Engineer: The target is a cystatin domain-containing protein from Strongyloidea, possibly just one domain of it: MKALFCFTFLFIVESSTIGRKIKVPNSDHTLQELIYRSALPRSNEQIQDSVWWVPNGDSYQATKVTVLNEGKQYSTYSFQMVLVKSQCDAKFCQVMLAWNENDWSSIEMENYCSRK

The starting minibinder is: SLYEISPEDREYMNMLMDAMEILFSHLGGDTAHLQVKVFREIKKLSPKALKKFLPAAREFVEEKGGDYSLEELEAFVETFVEKHKNQ

Structure prediction before any mutation:
Amino acid sequence: MKALFCFTFLFIVESSTIGRKIKVPNSDHTLQELIYRSALPRSNEQIQDSVWWVPNGDSYQATKVTVLNEGKQYSTYSFQMVLVKSQCDAKFCQVMLAWNENDWSSIEMENYCSRK
Amino acid sequence: SLYEISPEDREYMNMLMDAMEILFSHLGGDTAHLQVKVFREIKKLSPKALKKFLPAAREFVEEKGGDYSLEELEAFVETFVEKHKNQ
């Protein structure tokens, strides 16, 4: 009885993240997919001077806000992304990305990348 | 990492994200499209203009008591950016 009461209390606290800005771990699978399937390819299309990649192990310092509307989740991510083309040639990008969860066609994003 | 961002670019990126927090932290509902659009518009501002945008955004939110439509927000941003695009 008492242990169940404690678990219930913790569950309620976790469910209150809707509408709040939360930190997203670098290892988050969805964040990784959004970076490699969307943000990186779109940045390469914009820059067009080389093939850029994202170094393994970098910190994205990602946050997201998720809201519910008619049972659907709408998420906005904010993160940093380092693009590299060599050991000495890199750009720092701040990315804003929005999508209806699980709808890859709904992705919208914009970035600001540092000057060289 | 061997890569370092300049202090100027870091400050600018921080101001962009502060502006987004000011404008959107009180809004509910589906703001995702507008957040991306607003980010696109305010990144057009020079560092000097973006520094002026922060207090203007705070005043906008305060004057509305945190109660403004997406249309009002969009109009505020577009008007500010147009007025300051050459600064």

Analyst: All structures and binding changes here are computational predictions, unconfirmed by measurement.

Engineer: Take M13I/A32L/F39H, with the starting design as the reference. Binder M13 touches target F92, Q94, Y112 and S114, and A32 grazes target T76 and A98. Binder F39 lies against target Q94, M96, E110, N111 and Y112.

Analyst: The combination is predicted to be strongly deleterious, and no reliable complex emerges. Two well-connected side chains change together, so this design alone cannot identify the cause.

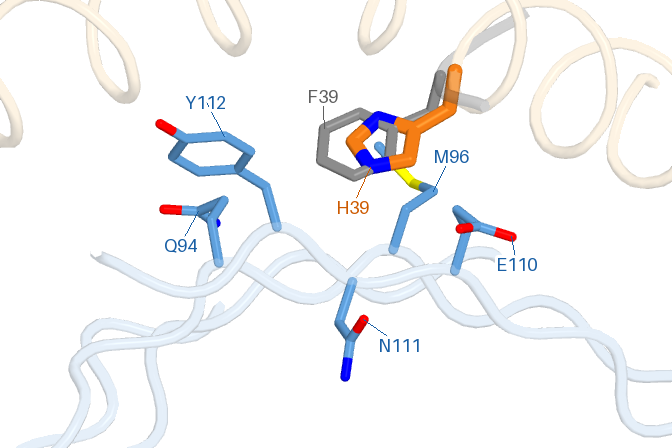
F39H overlaid on the earlier pose near target Q94, M96, E110, N111 and Y112, with the old side chain gray, the new one orange and target residues blue. Throughout, dashed lines are the polar contacts of just the one model drawn; some don't hold up in repeat predictions, and the text doesn't count them.

Engineer: What about F39H alone, at that same patch?

Analyst: Again the prediction is strongly deleterious, with no dependable binding position. Histidine is smaller and more polar than phenylalanine, and probably covers target M96 and Y112 poorly. This mutation could account for the previous result by itself.

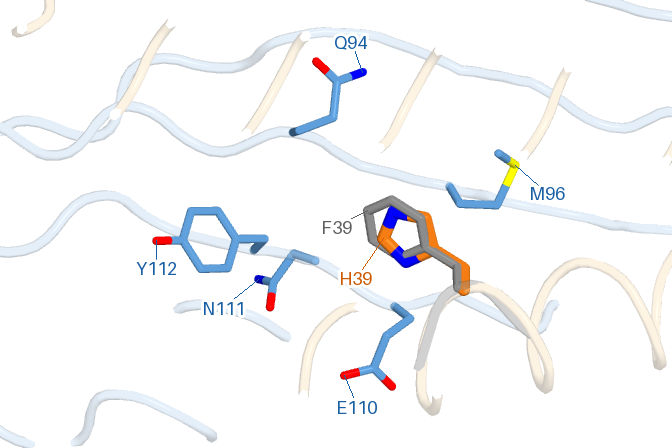
F39H overlaid on the earlier pose beside target Q94, M96, E110, N111 and Y112.

Engineer: Binder L16, in the first helix, rests against target Y112. How does L16F fare?

Analyst: It is predicted to be strongly deleterious, leaving the binder's placement uncertain. Aromatic rings can pair well, but this space may suit leucine's shape better than a larger, rigid ring.

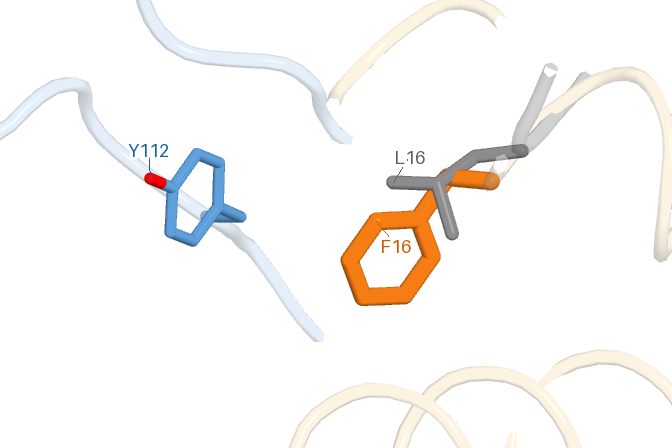
L16F beside target Y112.

Engineer: And I5Y? Binder I5 sits in the N-terminal loop, against target F92.

Analyst: That is predicted to be deleterious. Tyrosine still reaches F92 but gains no new partner, so its extra bulk and hydroxyl seem to offer nothing over isoleucine.

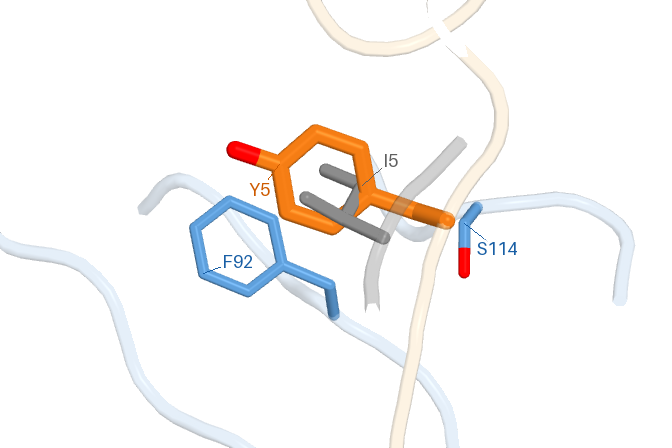
I5Y with target F92 and S114.

Engineer: Consider M17L/H33R/F39W. Binder M17 touches target Q94 and M96, H33 hydrogen-bonds to target E108, and F39 covers the patch around M96 and Y112.

Analyst: The predicted effect is strongly deleterious, and the complex cannot be modelled reliably. Tryptophan might crowd the patch, but the other mutations could also be responsible.

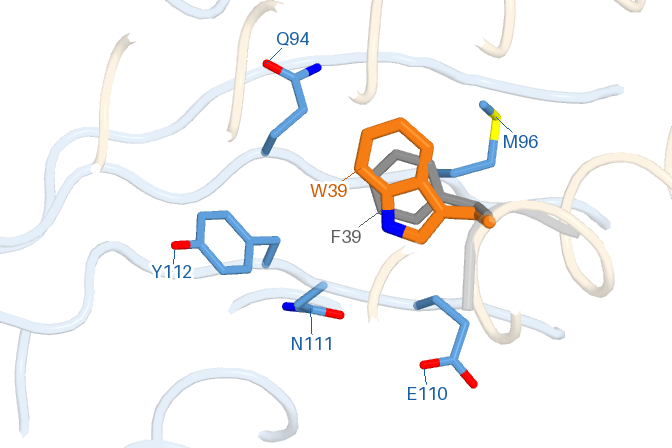
F39W with target Q94, M96, E110, N111 and Y112.

Engineer: What happens with L2V/I5T/M13F? Binder L2 brushes target Q87, while I5 and M13 share target F92, and M13 also reaches Q94, Y112 and S114.

Analyst: Together they are predicted to be deleterious. Binder V2 has no lasting contact, T5 stays on F92, and F13 keeps its predecessor's partners except S114. A more polar residue at 5 or a stiffer one at 13 could each fit less well.

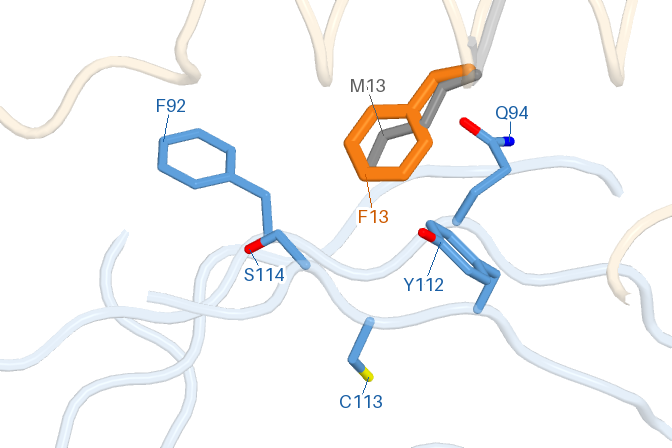
M13F with target F92, Q94, Y112, C113 and S114.

Engineer: How about E21W/G29F/D30F? Binder E21 forms a salt bridge with target K21. In the loop between the first two helices, G29 skims target V67 and D30 touches target Y74.

Analyst: This design is predicted to be strongly deleterious. Binder W21 lies against K21 without the charge pairing, F29 finds no consistent partner, and F30 meets V65 and V67 instead of Y74. Binder A32 also settles against target A98. Losing the salt bridge or the flexible glycine may outweigh the added hydrophobic contact.

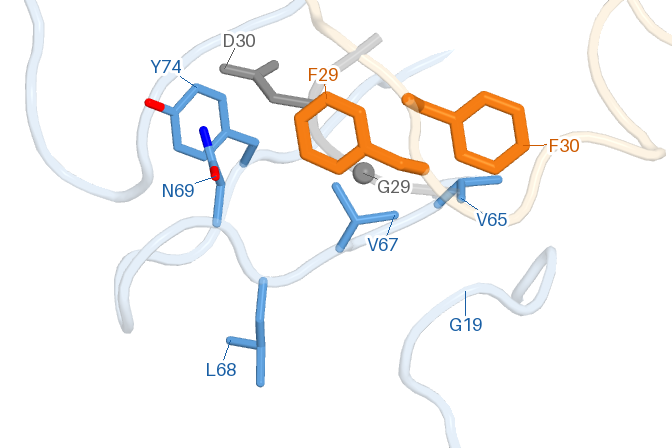
D30F and G29F with target G19, V65, V67, L68, N69 and Y74.

Engineer: Suppose the second helix takes F39L, replacing the ring that spans target Q94, M96 and E110 through Y112.

Analyst: The mutation is predicted to be deleterious. Leucine keeps only M96 and E110. Elsewhere, binder D9 gains a hydrogen bond to target Y112, M13 reaches target C113 and V36 reaches target M96, apparently without compensating. Hydrophobicity probably helps here, but so does the ring's breadth.

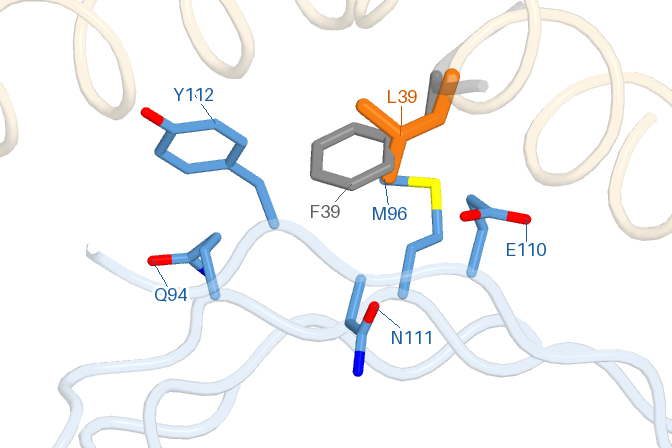
F39L with target Q94, M96, E110, N111 and Y112.

Engineer: Binder R10, in the first helix, has no persistent contact with the target. What does R10Q do?

Analyst: It is predicted to be beneficial, and this design becomes the reference. Glutamine only grazes target Q80, which hardly explains the gain. A shorter, uncharged polar side chain may suit the edge of the interface.

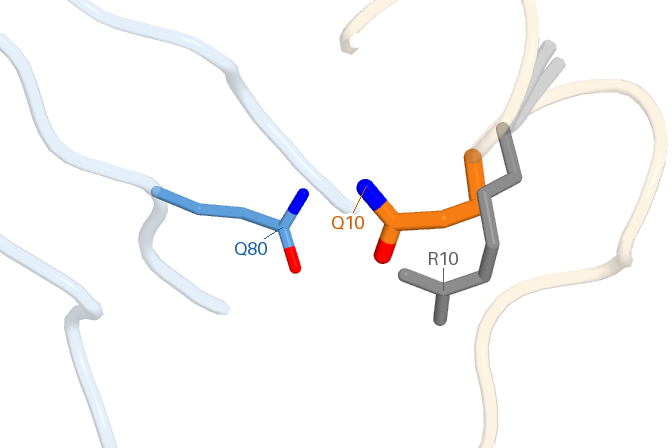
R10Q near target Q80.

Engineer: On that reference, what about I5V, at the contact with target F92?

Analyst: Deleterious, according to the prediction. Valine still touches F92, though with one carbon fewer it probably covers less of the ring. Binder D30 also loses a contact that the reference makes with target N69.

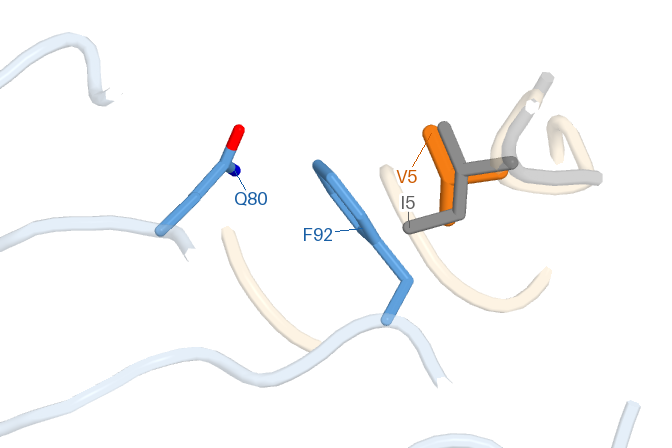
I5V with target Q80 and F92.

Engineer: And Q10F, replacing the glutamine that brushes target Q80?

Analyst: That one is predicted to be strongly deleterious. Phenylalanine finds no stable partner, and binder M13, D30 and K43 lose contact with target C93, N69 and Y112, respectively. A bulky hydrophobic group at this edge may disturb how the binder sits.

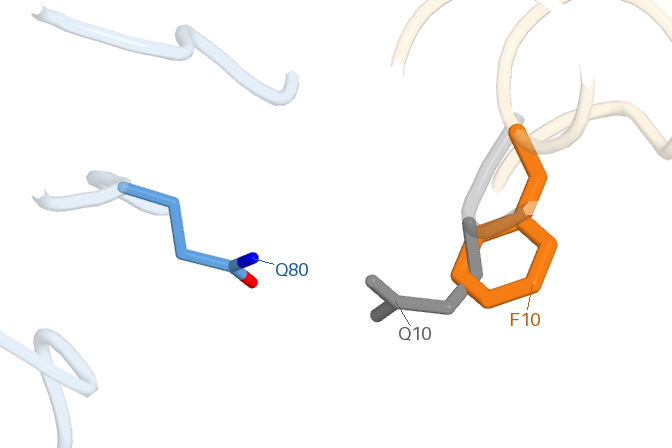
Q10F near target Q80.

Engineer: Take E4D/Q10F/F39I. Binder E4 lightly touches target F92, Q10 is near Q80, and F39 covers the M96 and Y112 patch.

Analyst: The set is predicted to be strongly deleterious, with no credible bound arrangement. Q10F is already unfavorable alone, and isoleucine lacks the ring at 39, so little can be inferred about E4D.

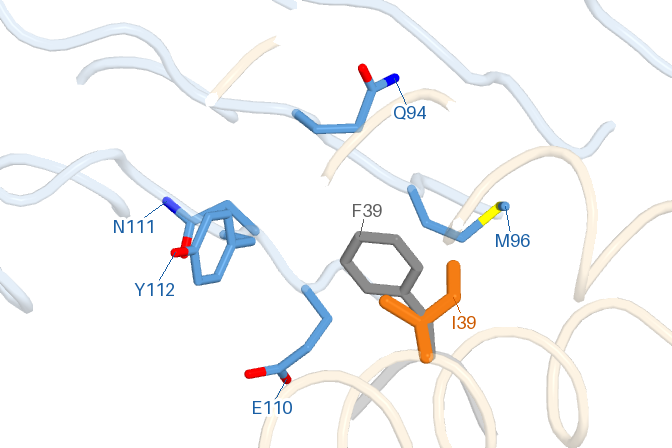
F39I overlaid on the earlier pose beside target Q94, M96, E110, N111 and Y112.

Engineer: What about E4P, at that same glancing contact with target F92?

Analyst: The prediction is deleterious. Proline touches F92 just as lightly, so the contacts offer no explanation. It may restrict the loop that positions binder Y3 and I5.

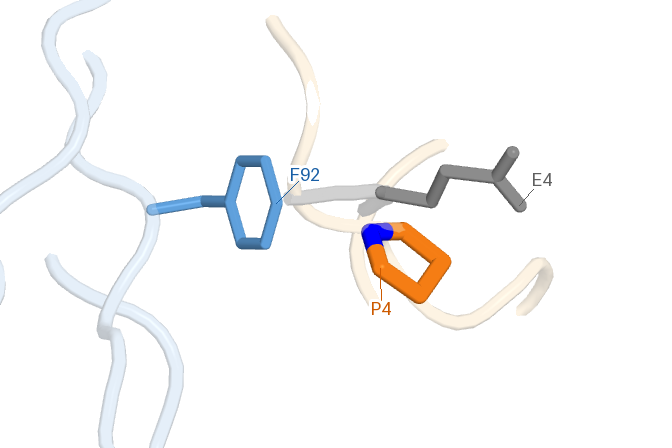
E4P near target F92.

Engineer: In the reference, binder D30 touches target N69 and Y74 and hydrogen-bonds to N69. How does D30N compare?

Analyst: It is predicted to be beneficial, so the reference now carries R10Q/D30N. Asparagine keeps both neighbors, though not the hydrogen bond. Binder H33 gains contact with target A98 and a hydrogen bond to N100, and V36 reaches target L97. Meanwhile, binder Y3 loses target V82 and M20 eases away from target M96. Removing the charge while keeping the shape may let the second helix settle better.

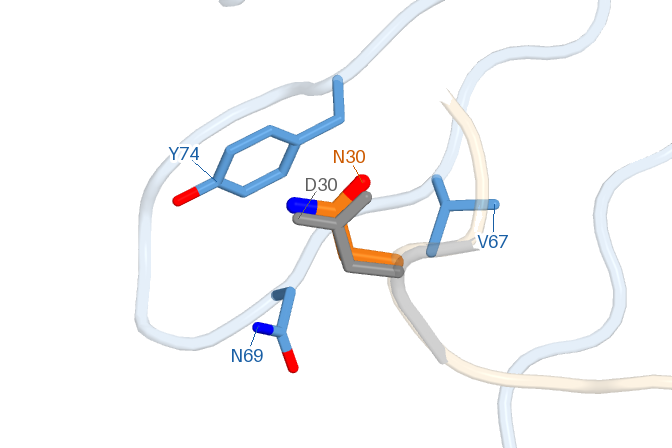
D30N with target V67, N69 and Y74.

Engineer: Consider Y3N/A32L/R40P. Binder Y3 touches target V84, Q87, A90 and F92 and hydrogen-bonds to the backbone of S86 and Q87. Binder A32 skims target Y74, S75, T76 and A98, and R40 forms a salt bridge with target E110.

Analyst: This is predicted to be strongly deleterious, and no trustworthy complex forms. The design removes an aromatic anchor, adds bulk at 32, and trades a salt bridge for a proline within a helix. Any of these could contribute.

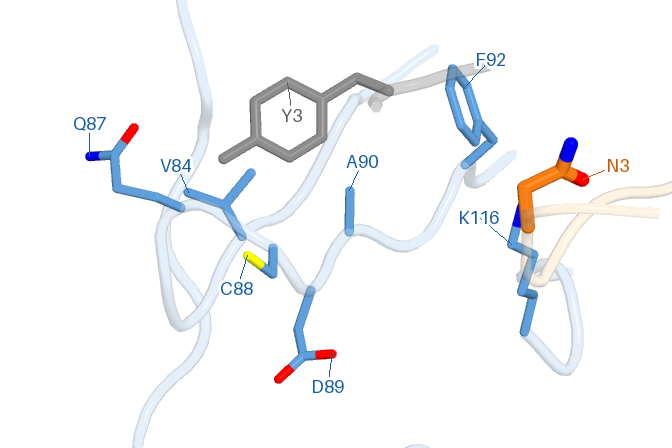
Y3N overlaid on the earlier pose with target V84, Q87, C88, D89, A90, F92 and K116.

Engineer: What about Y3F, removing only the hydroxyl that bonds to the target's S86 and Q87 backbone?

Analyst: It is predicted to be neutral, and the reference stays. Phenylalanine loses those bonds but retains V84, Q87, A90 and F92 and adds C88 and D89. The ring therefore seems more important than the hydroxyl.

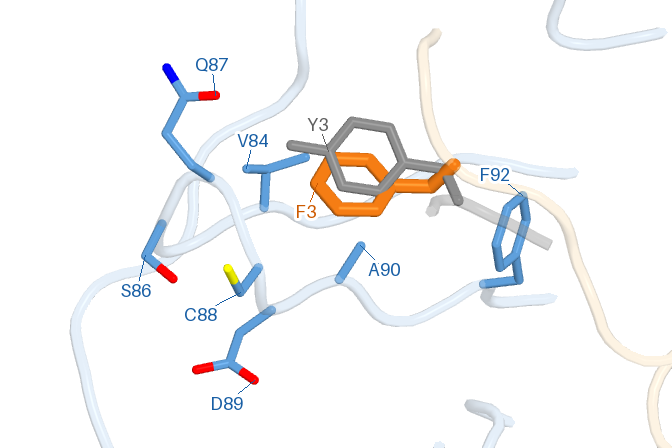
Y3F with target V84, S86, Q87, C88, D89, A90 and F92.

Engineer: And M20I/L27P/H33F? Binder M20 grazes target M96, and loop residue L27 brushes target I18. Binder H33 touches target A98 and E108 and hydrogen-bonds to N100.

Analyst: The combination is predicted to be beneficial and becomes the reference. Binder I20 sits against M96, and P27 meets target G19 and V65. Binder F33 gives up the hydrogen bond but lies among target Y74, A98, W99 and E108. Binder N30 now hydrogen-bonds to N69 and leaves Y74, which A32 contacts. Binder Y3 regains V82 but loses its Q87 contact and S86 bond. Better nonpolar packing is a plausible cause, though no single mutation can be credited.

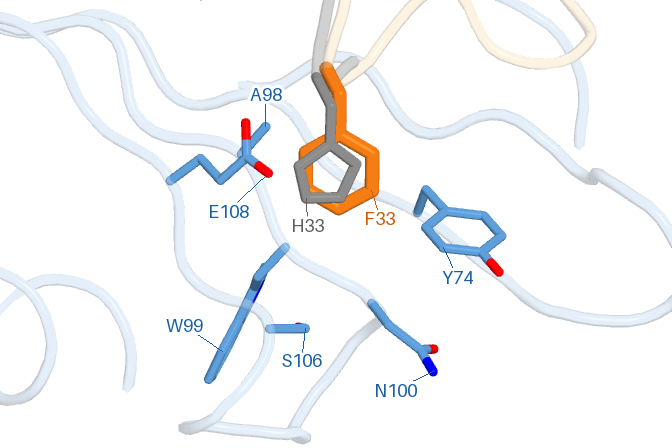
H33F with target Y74, A98, W99, N100, S106 and E108.

Engineer: Which design is best overall?

Analyst: That one, carrying R10Q/M20I/L27P/D30N/H33F. It is predicted to bind far better than the starting design, and its interface is modelled with confidence. Its sequence is: SLYEISPEDQEYMNMLMDAIEILFSHPGGNTAFLQVKVFREIKKLSPKALKKFLPAAREFVEEKGGDYSLEELEAFVETFVEKHKNQ

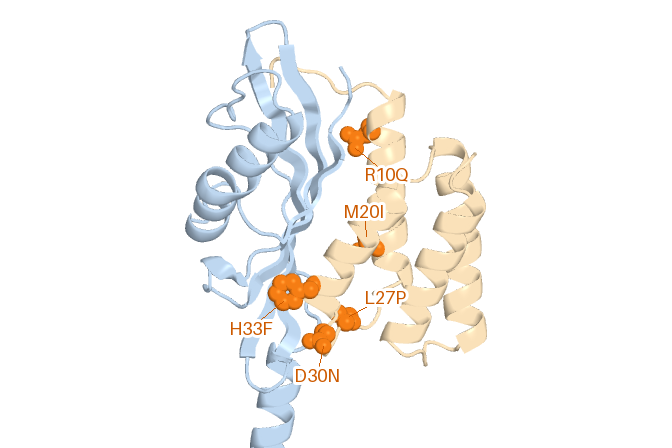
The whole final complex, with the target pale blue, the binder pale orange and side chains that differ from the start as orange spheres.

Engineer: So what does this target want from a binder?

Analyst: The predictions favor well-fitted hydrophobic side chains across its strands. Phenylalanine at binder 39 covers the patch around target M96 and Y112, alongside M13, L16, M17 and V36. Around target F92, they favor tyrosine or phenylalanine at binder 3 and isoleucine at 5. Binder I20, P27 and F33 are favored as a group, meeting target M96, V65 and the Y74/W99 region, respectively.

At the edges, they favor uncharged polar residues, glutamine at binder 10 and asparagine at 30. The best design also keeps salt bridges from binder E21 to target K21 and from binder R40 and K43 to target E110, although no design tests these individually.

The predictions argue against replacing F39 or I5, putting phenylalanine at 10 or 16, and putting proline at 4. Extra bulk appears useful only where the target offers a surface that fits it.